# Nanobody design against a Marchantiales HMA domain-containing protein

Target, an HMA domain-containing protein from Marchantiales: MSNSGYNEFFNYMPQLVQEDGSSDEDEGLITVVLKMPLLTDESEERVQQKLKAVEGVSSVHIDVTRHKVTVKGTAEPATVLAKARKVMPQTELW

Starting nanobody (VHH), numbered sequentially along the chain: QVQLVESGGGLVQAEGSLRLSCLVSGDVSDIQSEGWYRQAPGKQREFVARIYDDGTIHYADSVRGRFTISKDNSKKTLYLQMGSLQPEDTAVYYCRLNAGNFYWGQGTQVTVSS

Predicted structure:
Amino acid sequence: MSNSGYNEFFNYMPQLVQEDGSSDEDEGLITVVLKMPLLTDESEERVQQKLKAVEGVSSVHIDVTRHKVTVKGTAEPATVLAKARKVMPQTELW
Amino acid sequence: QVQLVESGGGLVQAEGSLRLSCLVSGDVSDIQSEGWYRQAPGKQREFVARIYDDGTIHYADSVRGRFTISKDNSKKTLYLQMGSLQPEDTAVYYCRLNAGNFYWGQGTQVTVSS
């Protein structure tokens, strides 16, 4: 009923997090939004697959037209950004 | 297993219209985007139109104002309404589904005669 691992924790969102700790649903979930300016329709799939391979990433959403990549999961934003920059050095946080 | 099947292609005269359909079969969840691409002989495949899961729609400049992408979730079908067709629109049209993995249809031929 509340939102723990299956969902359950509550209600919230605990404010005690060791890192920057922002979450949409339960403790530890993080959304990182990136601008990847050289994305193309040809590179989209490869970029999505490489970012999904990062430990702690549960989903990757890519908007090629806006060059916007949204990464959700438990991975730290710095880790996600560093990996994204290995794929495309021009990557910035949105 | 997920399959995409395009239909609706064919031969049409310039200034004519066609409506393409793409039926998504199989179990698929977490669709992030659905779109149409095309490839003319000797050219690279190019983007035509895309719908994202939040409802945002994007078109290639070459088709904006003439083509309309839409979908019917209850029928699991993606559509492309193509109007004011020109010979330059001649290509094999493919639908694509992004649901974590990318899925492509086999394509449907559209031929626009002058």

All structures and outcomes here were computed, and none has been tested by experiment.

## The CDR2 face and CDR3

Step 1, R50N, was a predicted gain for binding. The starting nanobody, with Arg50 in CDR2, had no reliable placement on the target. With Asn50 it settled into one, and the new amide hydrogen-bonded to the target's loop residue Asp41. The shorter side chain may have fitted where arginine could not. This variant became the parent, the best design so far and the base for further replacements.

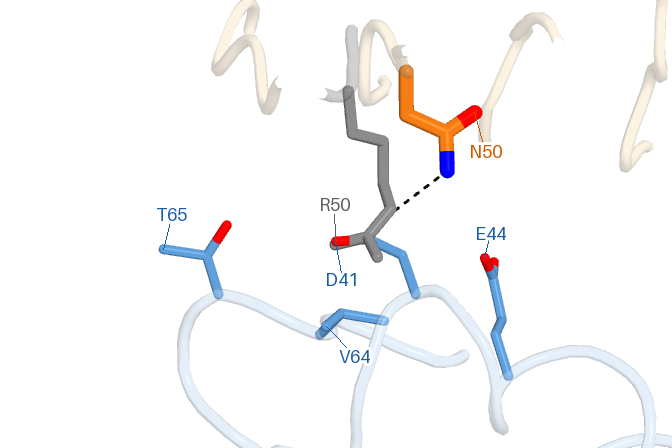
R50N near target Asp41, Glu44, Val64 and Thr65, with the old side chain gray, the new one orange and target residues blue. These views use one predicted model apiece and draw its polar contacts as dashes; the text goes by what most predictions agree on, which may be fewer bonds.

In step 2, the predicted binding outcome for D53S/G100A, compared with the parent, was a loss. In CDR2, Asp53 had hydrogen-bonded to target His61, whereas Ser53 found no steady partner. In CDR3, the Gly100 backbone had bonded to the target's helical Gln48 and Lys52, but Ala100 only grazed Ser59, Val60 and His61 as the binder shifted. Either replacement could have been responsible, and neither was kept.

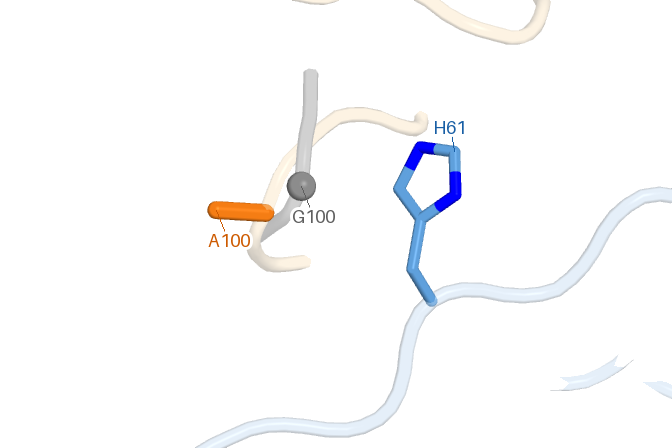
G100A near target His61, with the old binder laid onto the new pose.

Once R96H was made in step 3, the binder was expected to grip the target far more loosely than the parent did. Arg96 in CDR3 had formed a salt bridge with Glu44 on the target helix. Histidine is shorter and mostly uncharged, so it probably could not maintain that pairing, and the variant had no dependable docking position. Arg96 stayed.

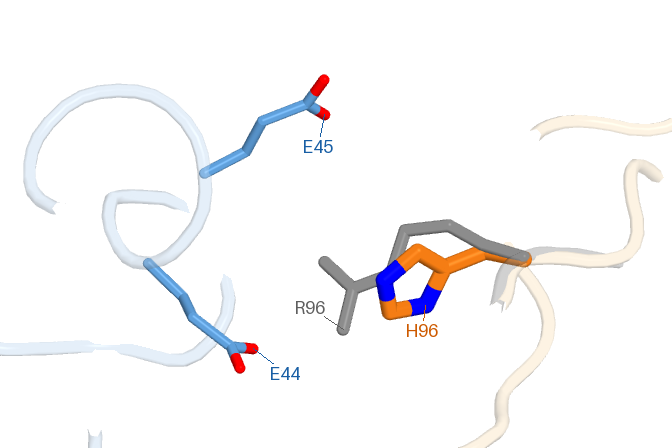
R96H laid onto the parent's pose, near target Glu44 and Glu45.

The T56G/H58E variant of step 4 was predicted to show much weaker binding than the parent. In CDR2, Thr56 had rested against target Thr65, while His58 had packed against and hydrogen-bonded to target Asp41 and Thr65. The variant could not be placed with confidence and was dropped. Glycine removed a packing surface and glutamate brought a negative charge toward Asp41, and either might have done the damage.

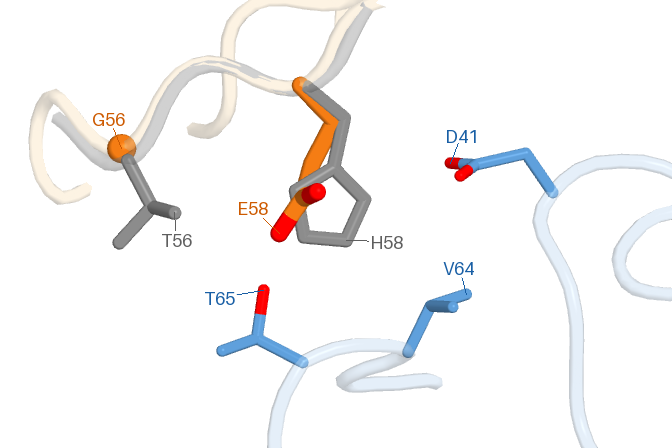
T56G/H58E laid onto the parent's pose, near target Asp41, Val64 and Thr65.

## CDR1 and CDR3 between the target's helix and strand

Under Q32Y/N98R, in step 5, the modelled interface became weaker. Gln32 in CDR1 had hydrogen-bonded to the backbone of the target's strand at Val60 and Ile62, and Tyr32 retained only the packing against His61. In CDR3, Asn98 had bonded to target Glu44 and Gln48. Arg98 formed a salt bridge with Glu44 and reached across to bond with Val60, His61 and Ile62.

The binder moved, however, losing the bonds from its Asp53 to target His61 and from its Gly100 to target Lys52. The arginine's new contacts apparently did not make up for what the pair displaced, and the parent was retained.

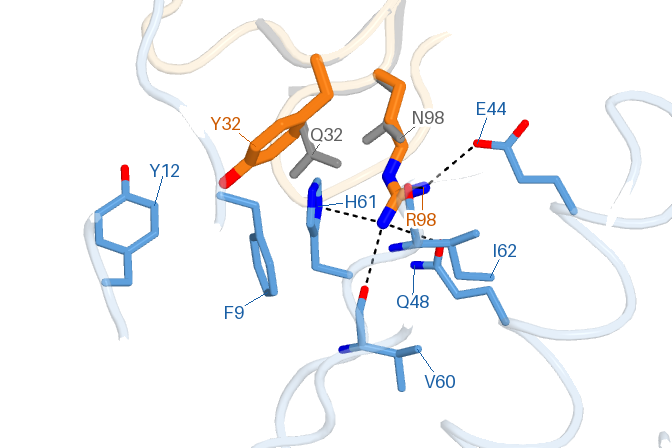
Q32Y/N98R near target Glu44, Gln48, Val60, His61 and Ile62, with the old binder laid onto the new pose.

Step 6, G100T, was a large predicted loss for binding. The Gly100 backbone had bonded to target Gln48 and Lys52, and with threonine no credible complex emerged. This lone replacement suggested that the loop needed either glycine's conformational freedom or its lack of bulk to lie against the helix. Gly100 remained.

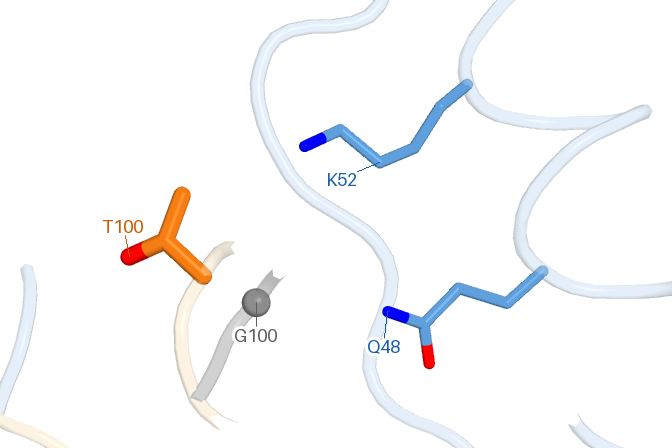
G100T laid onto the parent's pose, near target Gln48 and Lys52.

For N98D/N101Y in step 7, the computed binding outcome relative to the parent was a heavy loss. Asn98 had hydrogen-bonded to target Glu44 and Gln48, and Asn101 in CDR3 to target Lys52. The variant had no well-defined placement and was set aside. Aspartate lacks the amide's hydrogen-bond donor and would be expected to repel Glu44, though the bulky tyrosine may also have contributed.

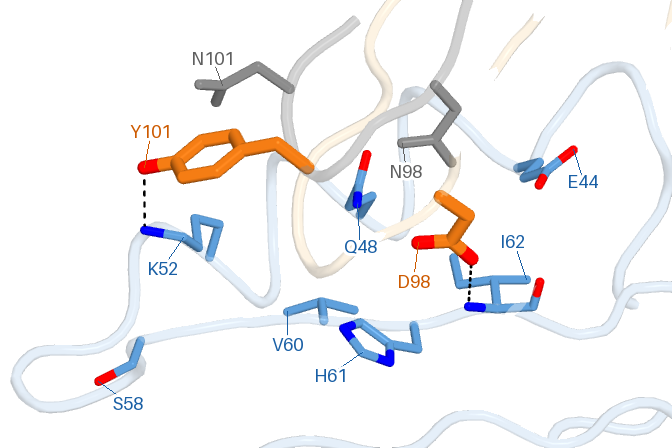
N98D/N101Y near target Glu44, Gln48, Lys52 and the Val60 to Ile62 strand.

## The acidic patch and the flank of CDR3

With D30N/N50K made in step 8, the binder was expected to hold the target more tightly than the parent did. Position 30 in CDR1 had no lasting target contact as either residue. Asn50 had hydrogen-bonded to target Asp41, while Lys50 formed salt bridges with both Asp41 and Glu44.

The binder shifted, and its Tyr52 gave up target Asp41 to pack against Asp63 and bond with the Val64 backbone. A positive charge between the acidic side chains was the likelier source of the gain, although the replacements came together. Both were carried into the new parent.

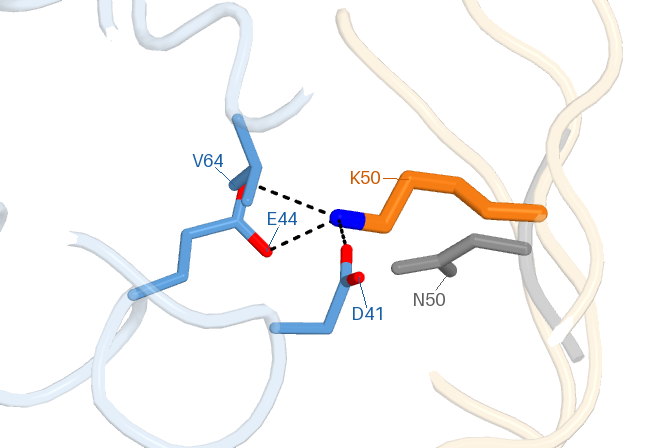
N50K near target Asp41, Glu44 and Val64.

The K50G variant of step 9 was predicted to bind more weakly than this parent. Glycine made no steady contact where lysine had paired with target Asp41 and Glu44, and the binder's Tyr52 returned to bonding with Asp41. As a single replacement, it showed that the lysine side chain contributed in the model. Lys50 was kept.

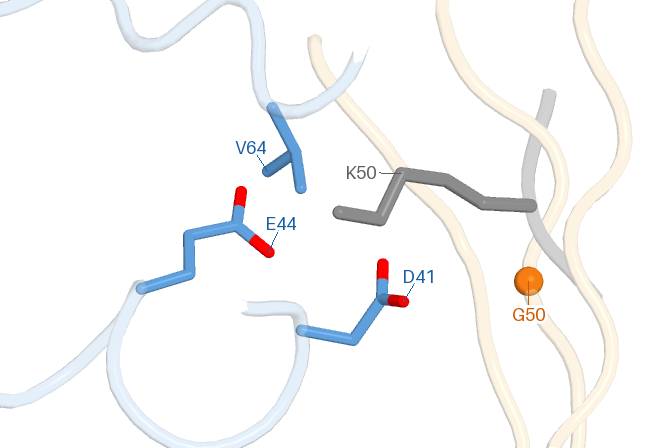
K50G near target Asp41, Glu44 and Val64.

Under N101K, in step 10, the predicted interface became neither appreciably stronger nor weaker. In this parent Asn101 only brushed target Lys52, and Lys101 only brushed Gln48. A shift cost the binder's Gly100 its backbone bond to Lys52, with little overall effect. Position 101 appeared to be peripheral, and the parent stood.

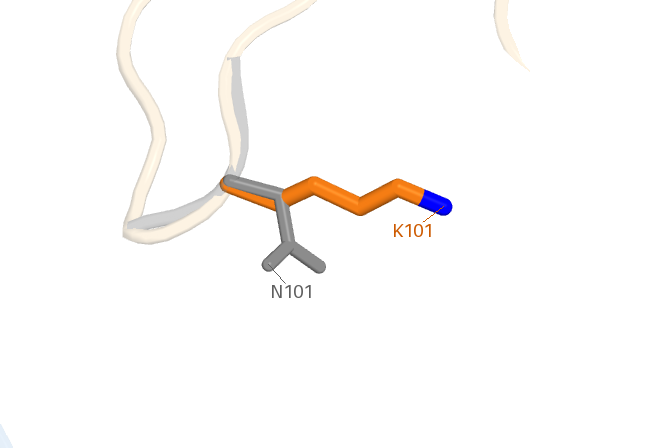
N101K with the old binder laid onto the new pose, and no target residue close enough to be drawn.

Step 11, K50R, was a major predicted loss for binding. Arginine formed salt bridges with target Asp41 and Glu44 just as lysine had, but the binder moved and its framework Tyr37 lost a hydrogen bond to the Asp41 backbone. The contacts alone hardly explained so large a drop. Since the starting design also carried Arg50, and even glycine had cost less, the broad guanidinium group plausibly fitted this site poorly. Lysine was retained.

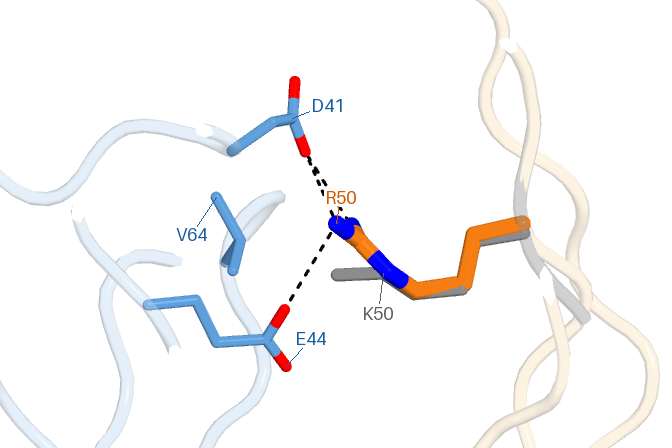
K50R near target Asp41, Glu44 and Val64.

## CDR3 along the helix, with CDR1

In step 12, the modelled binding outcome for G100S/F102N against the parent was a large loss. Ser100 gave up glycine's backbone bonds to target Gln48 and Lys52 and made only glancing contacts. Phe102 in CDR3 had lain against target Glu45 and Gln48, whereas Asn102 offered just a hydrogen bond to Gln48. The binder shifted, and its Tyr52 left target Asp63 and Val64. The result fitted a preference for glycine at 100, but the missing aromatic ring could also have mattered. Neither replacement was adopted.

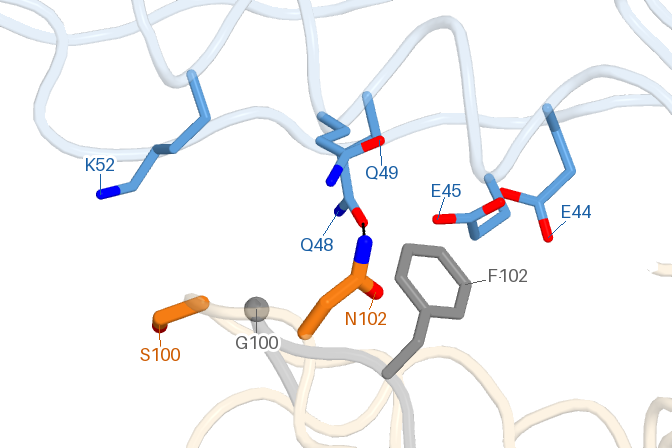
G100S/F102N near target Glu44, Glu45, Gln48, Gln49 and Lys52.

After Q32K/R96L in step 13, the binder was expected to grip the target much more loosely than the parent. Lys32 lost glutamine's bond to the target's Val60 backbone and only skimmed His61 and Ile62. Leu96 made no steady contact in place of the salt bridge to target Glu44. In the shifted complex, framework Arg45 and Trp104 of the binder gained contacts with target Glu45, while CDR2 lost some of its own. Removing Arg96 was a likely cause, given step 3, though Lys32 may have added to it. The pair was discarded.

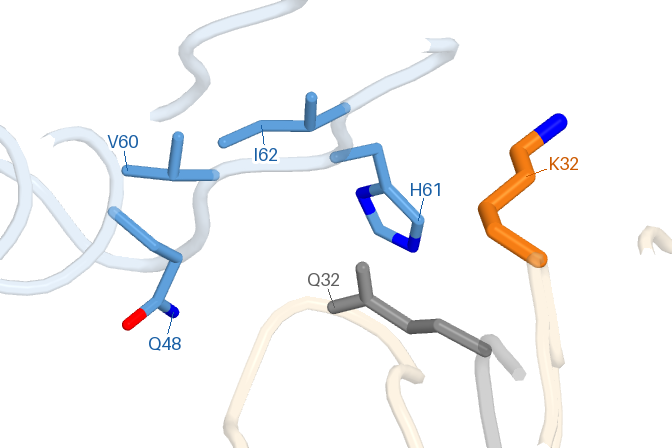
Q32K near target Gln48, Val60, His61 and Ile62.

The N30T/F102L variant of step 14 was predicted to show weaker binding than the parent. Thr30 came lightly against target His61, where Asn30 had made no stable contact. Leu102 still packed against target Glu45 and Gln48, but the binder moved, and its Gln32, Tyr37 and Phe47 lost hydrogen bonds to target Val60, Asp41 and Glu42 respectively, while other bonds formed. The flat phenyl ring may have seated the binder better than leucine, although its effect was not isolated. The parent was unchanged.

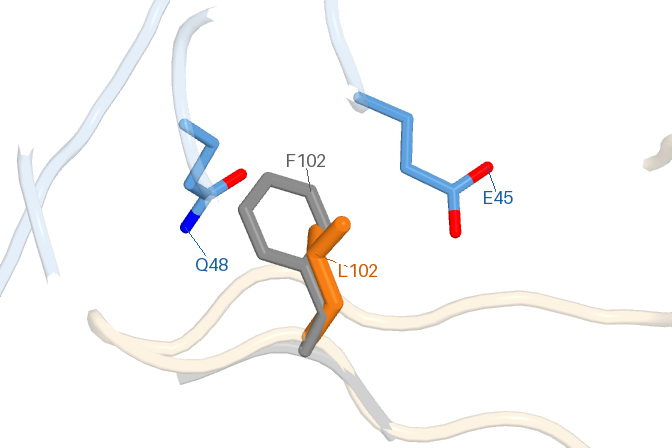
F102L near target Glu45 and Gln48, with the old binder laid onto the new pose.

## The rim of the interface

Under D53N/H58T, in step 15, the computed interface became stronger. Asp53 had hydrogen-bonded to target His61 and His58 to target Asp41. After a shift, Asn53 merely grazed target Glu8 and Thr58 grazed Thr65, so direct contacts did not account for the gain. Removing a negative charge facing an acidic target may have helped, but the replacements were not separated. Both passed into the new parent.

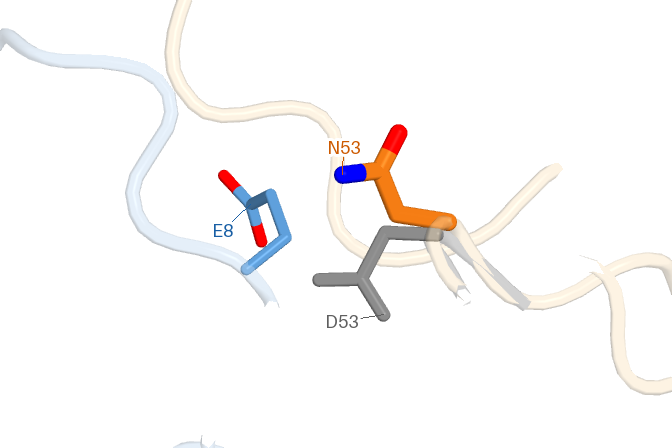
D53N near target Glu8, with the old binder laid onto the new pose.

Step 16, S29Y/N101E, was predicted to be roughly binding-neutral. Neither serine nor tyrosine at CDR1 position 29 held a target contact. Glu101, like Asn101, had only slight contact with target Lys52, and no salt bridge formed despite the opposite charges. The binder shifted, but both positions seemed too marginal to matter much, and the parent was kept.

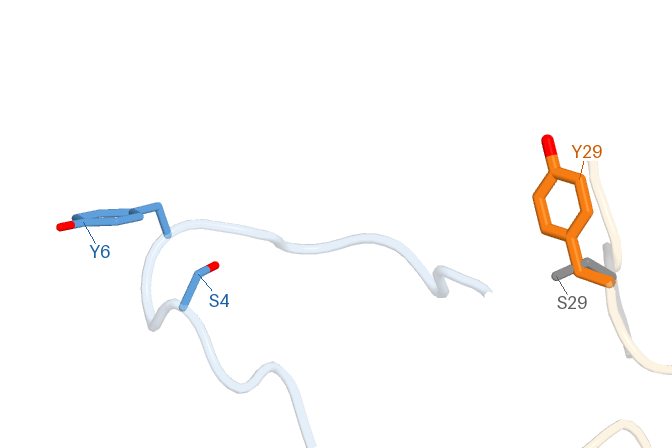
S29Y near target Ser4 and Tyr6.

## What the target wants from a binder

The best design was the step 15 variant, which differed from the start by D30N/R50K/D53N/H58T. It had a confidently modelled interface and was predicted to bind far better than the starting nanobody.

Final sequence: QVQLVESGGGLVQAEGSLRLSCLVSGDVSNIQSEGWYRQAPGKQREFVAKIYNDGTITYADSVRGRFTISKDNSKKTLYLQMGSLQPEDTAVYYCRLNAGNFYWGQGTQVTVSS

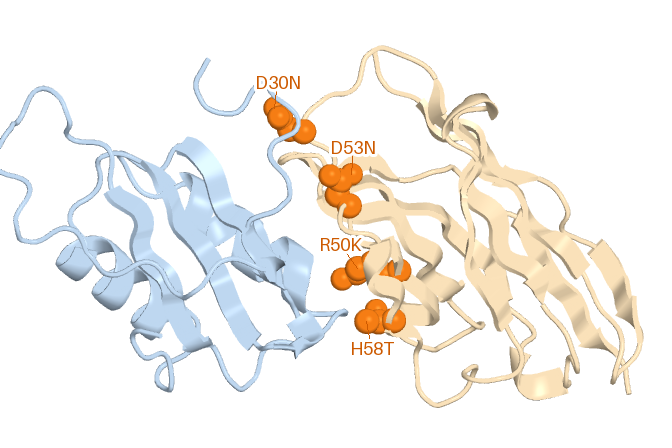
The final complex, with the target pale blue, the binder pale orange and the side chains that differ from the start as orange spheres.

The predictions favored well-fitted positive charges against the target's acidic patch: Lys50 pairing with Asp41 and Glu44, and Arg96 with Glu44. The binder's framework supported them, with Tyr37 bonding to the target's Asp41 backbone, and Phe47 packing against Asp41 and bonding through its backbone to Glu42.

Along the target helix, they favored a neutral amide at binder position 98 for Gln48, glycine at 100 for backbone bonds to Gln48 and Lys52, and phenylalanine at 102 against Glu45 and Gln48, with Trp104 bonding to Glu45. Across the site, the binder's Gln32 and Tyr52 bonded to the target backbone at Val60 and Val64. The preferences at 32, 98 and 102 rested only on paired replacements. Neutral polar residues suited 53 and 58 in combination, while 29 and 101 tolerated change in the later parents.

The predictions argued against arginine or glycine at 50, giving up Arg96, adding any side chain at 100 and, less certainly, placing acidic residues at 58 or 98. New contacts often failed to help when the binder shifted and lost existing ones.